Scientist: The target is an archaeal Roadblock/LAMTOR2 domain-containing protein: MRWYLFVSIPSYNKFINLAYISSMMANNSNYKEICNKILMLSPKIRYAGIINRFGKTIAGSMRSDVRPLFKPEEARDEFFLTAVKESMRERFYNSLGKCSFTLTVHEKVDLISFLHDKYIVYISVDKGLAYDDVGRIVKEANMLLASD
The starting design is a 78-residue minibinder: DFDDFFASDSAESRRQMARVIARMIPDVDDPEVKRELPALLKDVKGGKLSVQEAFDAMQEIRRRAFDDDDDDDDEDVV

Structure prediction before any mutation:
């Protein structure tokens, strides 16, 4: 989308209007850029997604060499269940404090999820990520979301 | 257990489901979801739906609301 502003060379008025529309669309897709930056935090990251509290994907990016482990409907169901689980945890915050993140360790993949504001950040990683790197990834992903 | 919660149908389980639904409403931007969840919450609080029925209704709302998002499937991957 954004690169169309430089490839298509219309009149100044048309170009200014396209840049305005692209800026509005870029603000709506700001989360896609954040997902791309999260992928850069480690070569082990397979997927980074930003999901609302009802399980809808707001933005998501997958590393180009990755084959998905889920069918699309399975991924959507997983995201919905993740959102429900986050809401259920809030009853325990008076006892435990807020949850910083969840790490779920599977035979084929590790899953990192955490709340940021009104969104859930969902990150899948290849096996072999050092657990010290999980905390760093969560911290840096939070900083990326806070700077925008 | 998460599976046990949805399989059980007690006053406590219904109250917890109501809390879950109530928590989602302010954080969801989808106008269709924001319109439908309050009615679902009312039915759960009123005892008209079991926990499983409420969960199924939420998934139906999700399917209808997100059918208009026939977008790139690469956004819904793992």
């Amino acid at each position: 989308m954004r690169w169309y502003l430089f490839v298509s060379i219309p009149s100044y008025n048309k170009f200014i209007n396209l840049a305005y529309i692209s800026s509005m669309m870029a603000n709506n897709s700001n989360y896609k850029e954040i997902c791309n930056k999260i992928l850069m935090l480690s070569p082990k990251i397979r997927y980074a997604g930003i999901i609302n509290r009802f399980g809808k994907t707001i933005a998501g990016s997958m590393r180009s060499d990755v084959r998905p482990l889920f069918k699309p409907e399975e991924a959507r169901d997983e995201f919905f269940l993740t959102a429900v689980k986050e809401s259920m945890r809030e009853r325990f915050y008076n006892s435990l404090g807020k949850c910083s993140f969840t790490l779920t360790v599977h035979e084929k993949v590790d899953l990192i999820s955490f709340l940021h504001d009104k969104y859930i950040v969902y990150i899948s990683v290849d096996k072999g990520l050092a657990y010290d790197d999980v905390g760093r990834i969560v911290k840096e992903a939070n900083m990326l979301l806070a700077s925008d | 257990d998460f599976d046990d919660f949805f399989a059980s149908d007690s006053a406590e389980s219904r109250r917890q489901m109501a809390r879950v639904i109530a928590r989602m409403i302010p954080d969801v931007d989808d106008p269709e979801v924001k319109r439908e969840l309050p009615a679902l919450l009312k039915d759960v609080k009123g005892g008209k739906l079991s926990v499983q029925e409420a969960f199924d209704a939420m998934q139906e709302i999700r399917r209808r609301a997100f059918d208009d998002d026939d977008d790139d499937d690469d956004e819904d991957v793992v």
How does it sit?

Colleague: Every structure and every change in binding here comes from prediction, not measurement. The binder's helices cover a hydrophobic patch formed by the target's F54, F80, L81, V84 and M88, with salt bridges around the rim. Its tail reaches farther, placing V77 and V78 among the target's Y47, P68, F70, F79 and Y122. This design is our first reference.

Scientist: What happens with R23L, E75V, V77I and V78A together?

Colleague: Computed binding drops sharply, and the reference stays. Binder R23 had a salt bridge to target E90, E75 a backbone hydrogen bond to target Y47, and both valines had hydrophobic contacts. The variant has no reliable pose, so the responsible replacement is unclear.

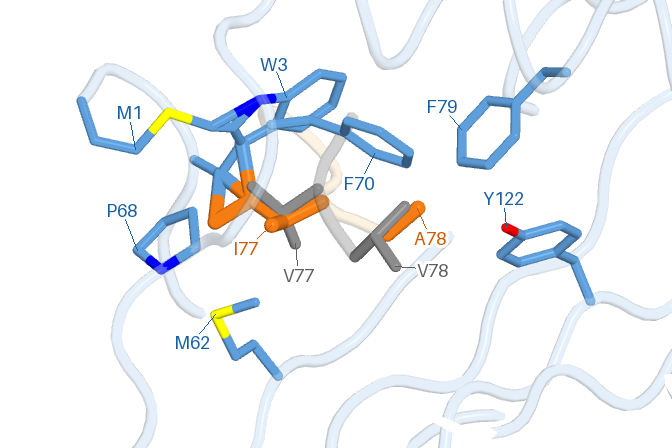
V78A and V77I near target P68, F70, F79 and Y122, with old side chains gray, new ones orange and target residues blue. In every panel, a dashed line is a polar contact in that particular model; the text follows the consensus of the predictions, so the two can differ.

Scientist: And D74V alone?

Colleague: It comes out ahead in the prediction and becomes the reference. The aspartate had no lasting contact, whereas valine rests against target T57. Trading an unpaired charge for a small nonpolar contact probably helps the tail settle.

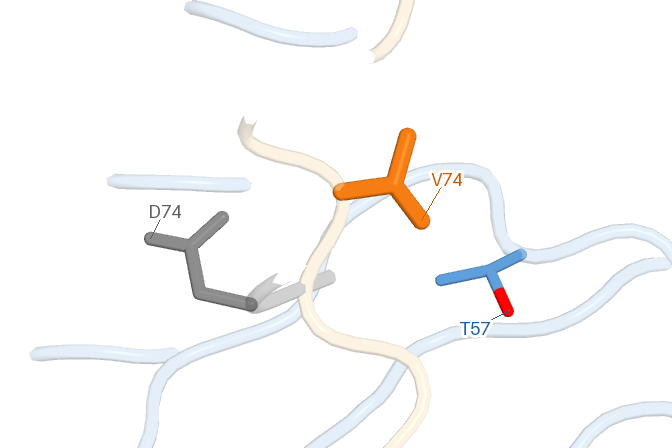
D74V beside target T57, with the old binder overlaid on the new pose.

Scientist: What about M24R, D29M, D30F and F66E?

Colleague: That variant falls far behind in the prediction and is dropped. Binder M24 and F66 both touched target F54, while D29 and D30 paired with target K118 and K56. Putting charges on a hydrophobic patch while removing salt bridges is plausibly costly, but no dependable pose emerges to show it.

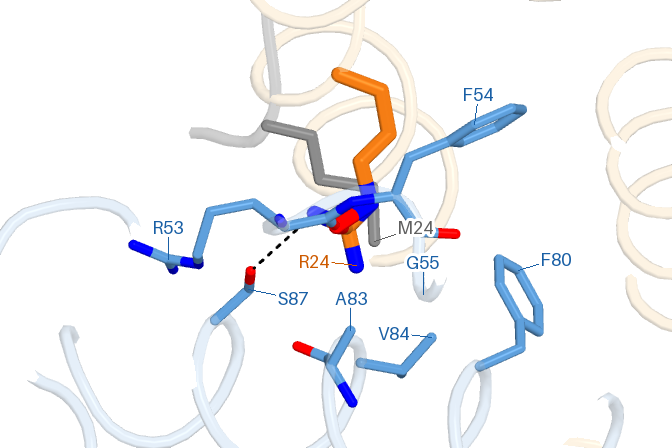
M24R with target F54, F80, A83 and V84.

Scientist: How does V78Q fare?

Colleague: Computed binding goes down, so valine stays. Glutamine keeps the backbone hydrogen bond to target L69 and the contacts with F70 and Y122, even adding a hydrogen bond to Y122. However, binder E75 loses its bond to target Y47. I infer that this aromatic site suits a compact nonpolar group better than an amide.

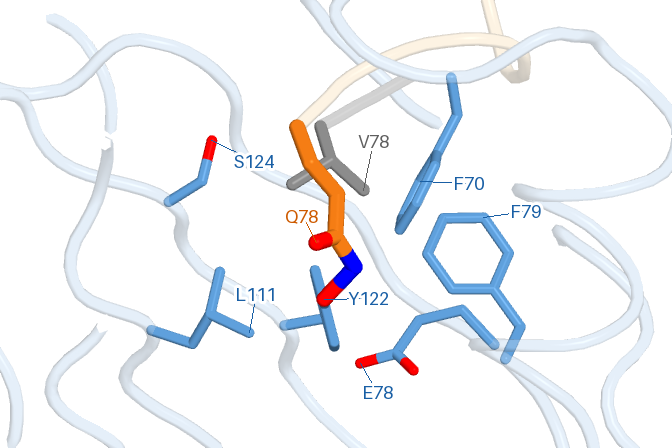
V78Q among target F70, F79, L111 and Y122.

Scientist: Take R62H, D76K and V77L.

Colleague: Computed binding goes up, and all three enter the reference. Binder R62 formed salt bridges with target E73 and D77 but sat close to the like-charged R76. Histidine gives up those bridges, stays against target F54, R76 and F80, and hydrogen-bonds to the G55 backbone. Binder K76 touches target T57 without aspartate's hydrogen bond, and L77 lies against target P68 and P72. Less repulsion at 62 may help, though the replacements cannot be separated.

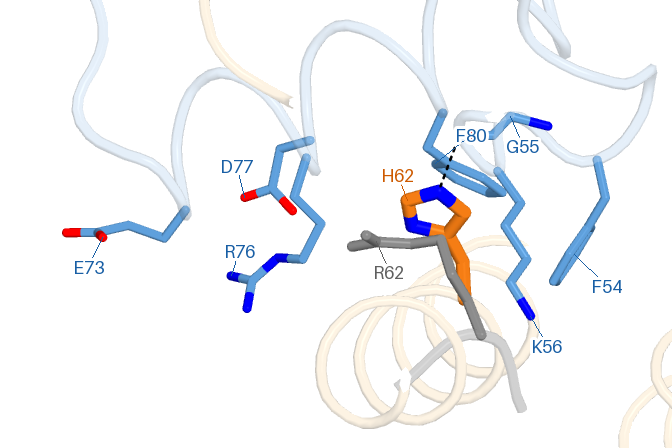
R62H with target F54, G55, R76, D77 and F80.

Scientist: What does V28A do?

Colleague: The prediction puts it ahead, making it the reference. Valine touched target F54, while alanine has no persistent partner, so the local contacts don't explain the gain. Perhaps the smaller residue lets helix 2 reseat, since binder Q16, V20 and R23 gain contacts with target M88, V84 and S87, although V20 and M24 lose others.

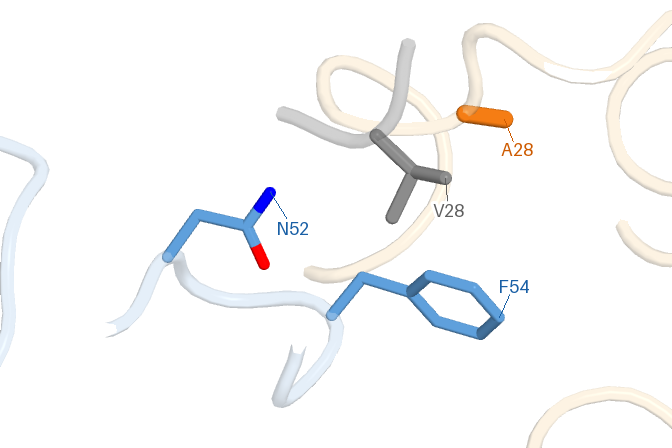
V28A near target N52 and F54.

Scientist: Suppose we combine H62L, F66M and K76L.

Colleague: Computed binding falls steeply, leaving the reference unchanged. Binder F66 lay against target R76, and K76 only grazed target Y47. Leucine cannot supply H62's side-chain hydrogen bond to target G55, which could matter, but the modelled pose is too uncertain to assign a cause.

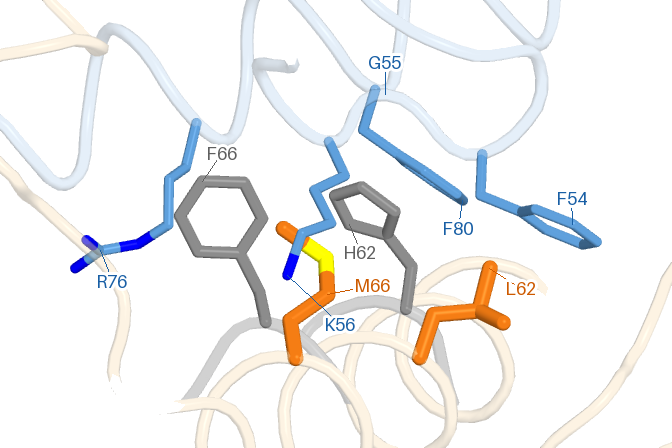
H62L and F66M near target F54, G55, K56, R76 and F80.

Scientist: And S13N, R14V, F66M and E75A?

Colleague: This variant comes out ahead in the prediction and takes over as the reference. Binder M66 reaches target F54 and K56 as well as R76, perhaps because it is more flexible than phenylalanine. Binder A75 meets target P72, where glutamate met G60. N13 just brushes target R91, and position 14 stays off the interface. No single replacement earns the credit, but methionine at 66 is evidently tolerated when H62 is present.

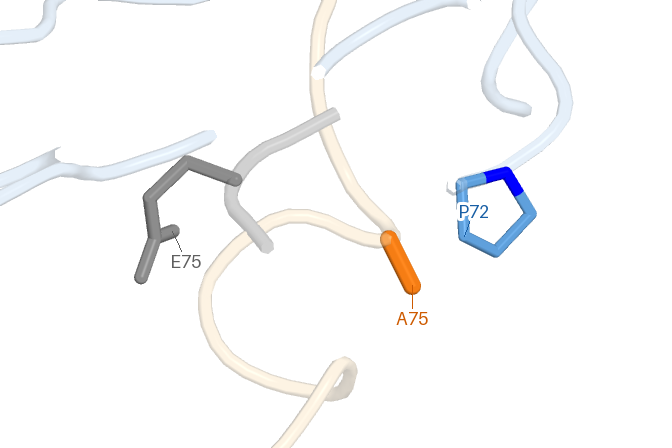
E75A beside target P72, with the old binder overlaid on the new pose.

Scientist: What about D27H with L77I?

Colleague: Computed binding goes down, and neither is kept. Binder D27 touched target N52 and hydrogen-bonded to the R53 backbone; histidine merely leans on R53. Isoleucine retains leucine's contacts with target Y47, A75 and F79. That makes the lost hydrogen bond the more visible suspect, without clearing isoleucine.

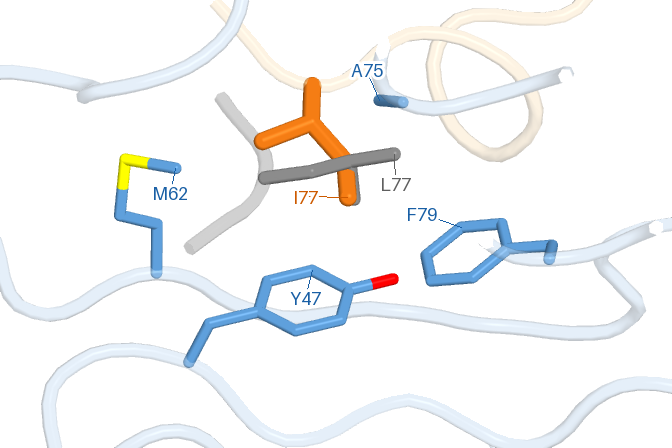
L77I with target Y47, M62, A75 and F79.

Scientist: How do R63F, A75Y and K76V do?

Colleague: They come out behind in the prediction, so the reference holds. Binder F63 exchanges a salt bridge with target D77 for contact with R76. Y75 loses alanine's contact with target P72, and V76 gives up target M62 for glancing contacts. The added hydrophobic surface apparently finds too little to bury itself against.

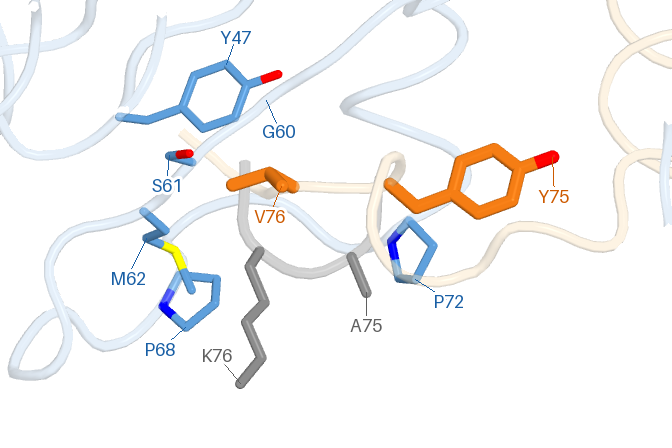
K76V and A75Y near target Y47, M62, P68 and P72.

Scientist: And V74F with L77F?

Colleague: Computed binding is about level, and we keep the reference. Position 74 moves from target A75 to G60. Position 77 keeps target Y47 but swaps A75 and F79 for M62 and P68. The tail seems to accommodate the rings by shifting, with no net benefit.

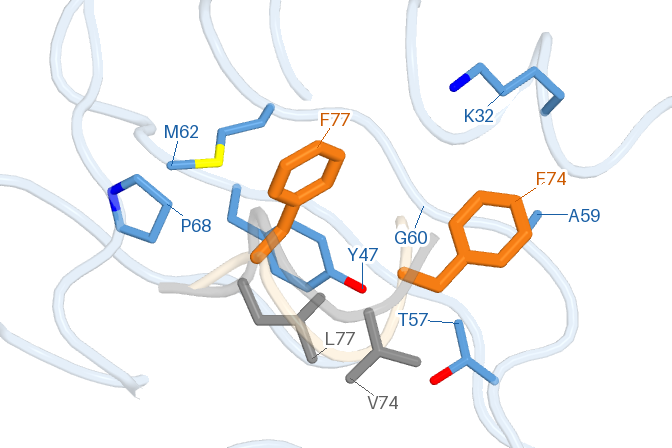
L77F and V74F near target Y47, G60, M62 and P68.

Scientist: What comes of F5Y, L37S, R63Y and M66R?

Colleague: The prediction leaves this variant far behind, and it is discarded. Binder Y5 still touches target M88, but S37 loses F54, and Y63 trades the D77 salt bridge for contact with R76. Binder R66 loses all of methionine's contacts, possibly repelled by target K56 and R76. Uncovering F54 and removing a charge pair could both contribute.

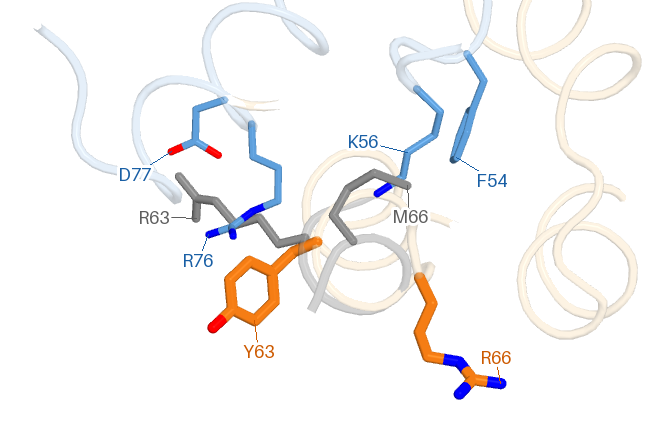
M66R and R63Y with target F54, K56, R76 and D77.

Scientist: What about M58A by itself?

Colleague: Computed binding hardly moves, so methionine remains. It lay against target F80, which alanine scarcely reaches. That contact looks dispensable, perhaps because binder F55, Q59 and H62 also surround the ring.

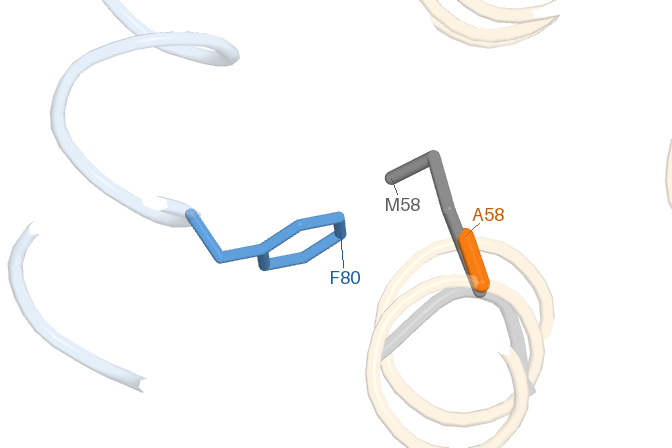
M58A beside target F80, with the old binder overlaid on the new pose.

Scientist: And V33R?

Colleague: It ties with the reference in the prediction and isn't adopted. Both side chains touch target F54. Arginine's long aliphatic stem can presumably stand in for valine while its charge stays exposed.

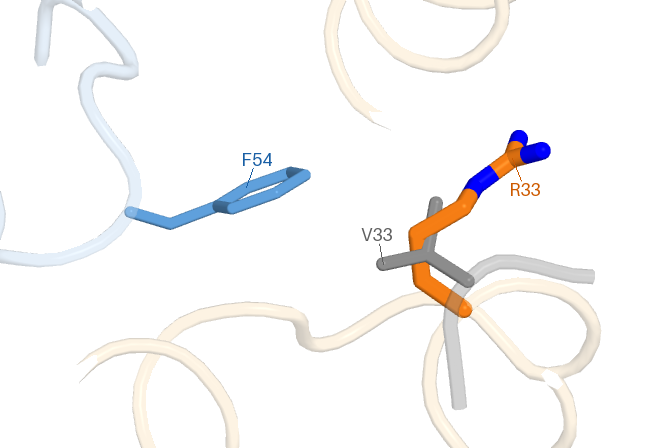
V33R beside target F54.

Scientist: How about F5L, Q16T and D73L?

Colleague: Computed binding is essentially unchanged, and so is the reference. Binder L5 keeps the contact with target M88. T16 also touches M88 but loses glutamine's hydrogen bond to its backbone and the contact with R91. Meanwhile binder L73 finds target G60, where aspartate had no regular partner, and N13 gains a hydrogen bond to target R91. Gains and losses may cancel.

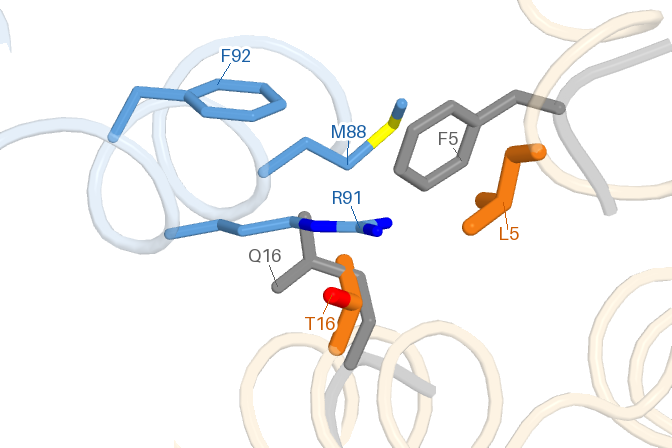
Q16T and F5L near target M88, R91 and F92.

Scientist: And F5L with L77A?

Colleague: Computed binding goes up, and this variant becomes the reference. Binder L5 again meets target M88. Alanine at 77 keeps target Y47 and F79 while losing A75, and binder V74 regains target T57. A smaller side chain may let the tail lie more comfortably, but neither replacement appears alone.

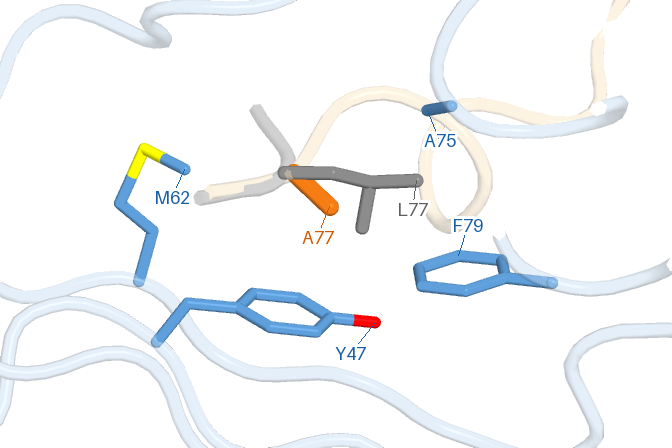
L77A with target Y47, M62, A75 and F79.

Scientist: Which design is best overall?

Colleague: That one, which comes out far ahead of the start in the prediction, with a confidently modelled interface. It carries F5L, S13N, R14V, V28A, R62H, F66M, D74V, E75A, D76K and V77A.
Its sequence is: DFDDLFASDSAENVRQMARVIARMIPDADDPEVKRELPALLKDVKGGKLSVQEAFDAMQEIHRRAMDDDDDDDVAKAV

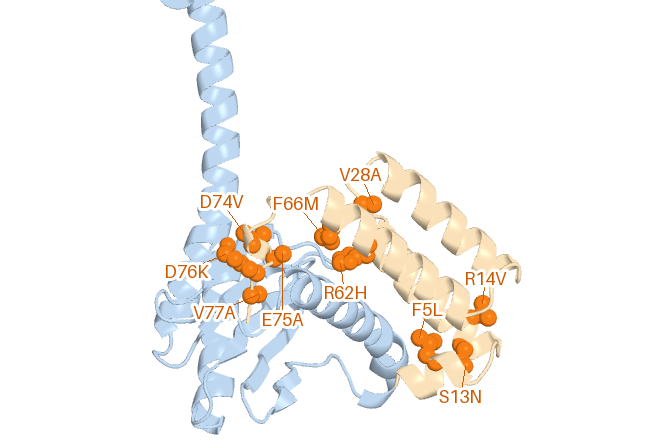
The final complex, with the target pale blue, the binder pale orange and side chains that differ from the start as orange spheres.

Scientist: So what does this target want from a binder?

Colleague: The predictions favor nonpolar cover over its exposed patch: binder M24, L37 and M66 around target F54, F55 against target F80 and V84, and F2 and L5 against target M88. Positions 33 and 58 are more forgiving, and 28 does better with alanine than valine.

At the rim, the favored design has hydrogen bonds from binder Q16, D27 and H62 to the target's backbone, and salt bridges from binder E12, R23, R63, D67 and D69 to target R91, E90, D77, R76 and K56, respectively. In the tail, the predictions favor small nonpolar residues at 74, 75, 77 and 78, with extra bulk bringing no evident gain.

They argue against glutamine at 78. More tentatively, since these replacements come in groups, they argue against charges at 24 or 66, serine at 37, and giving up the polar contacts at 27, 62 and 63.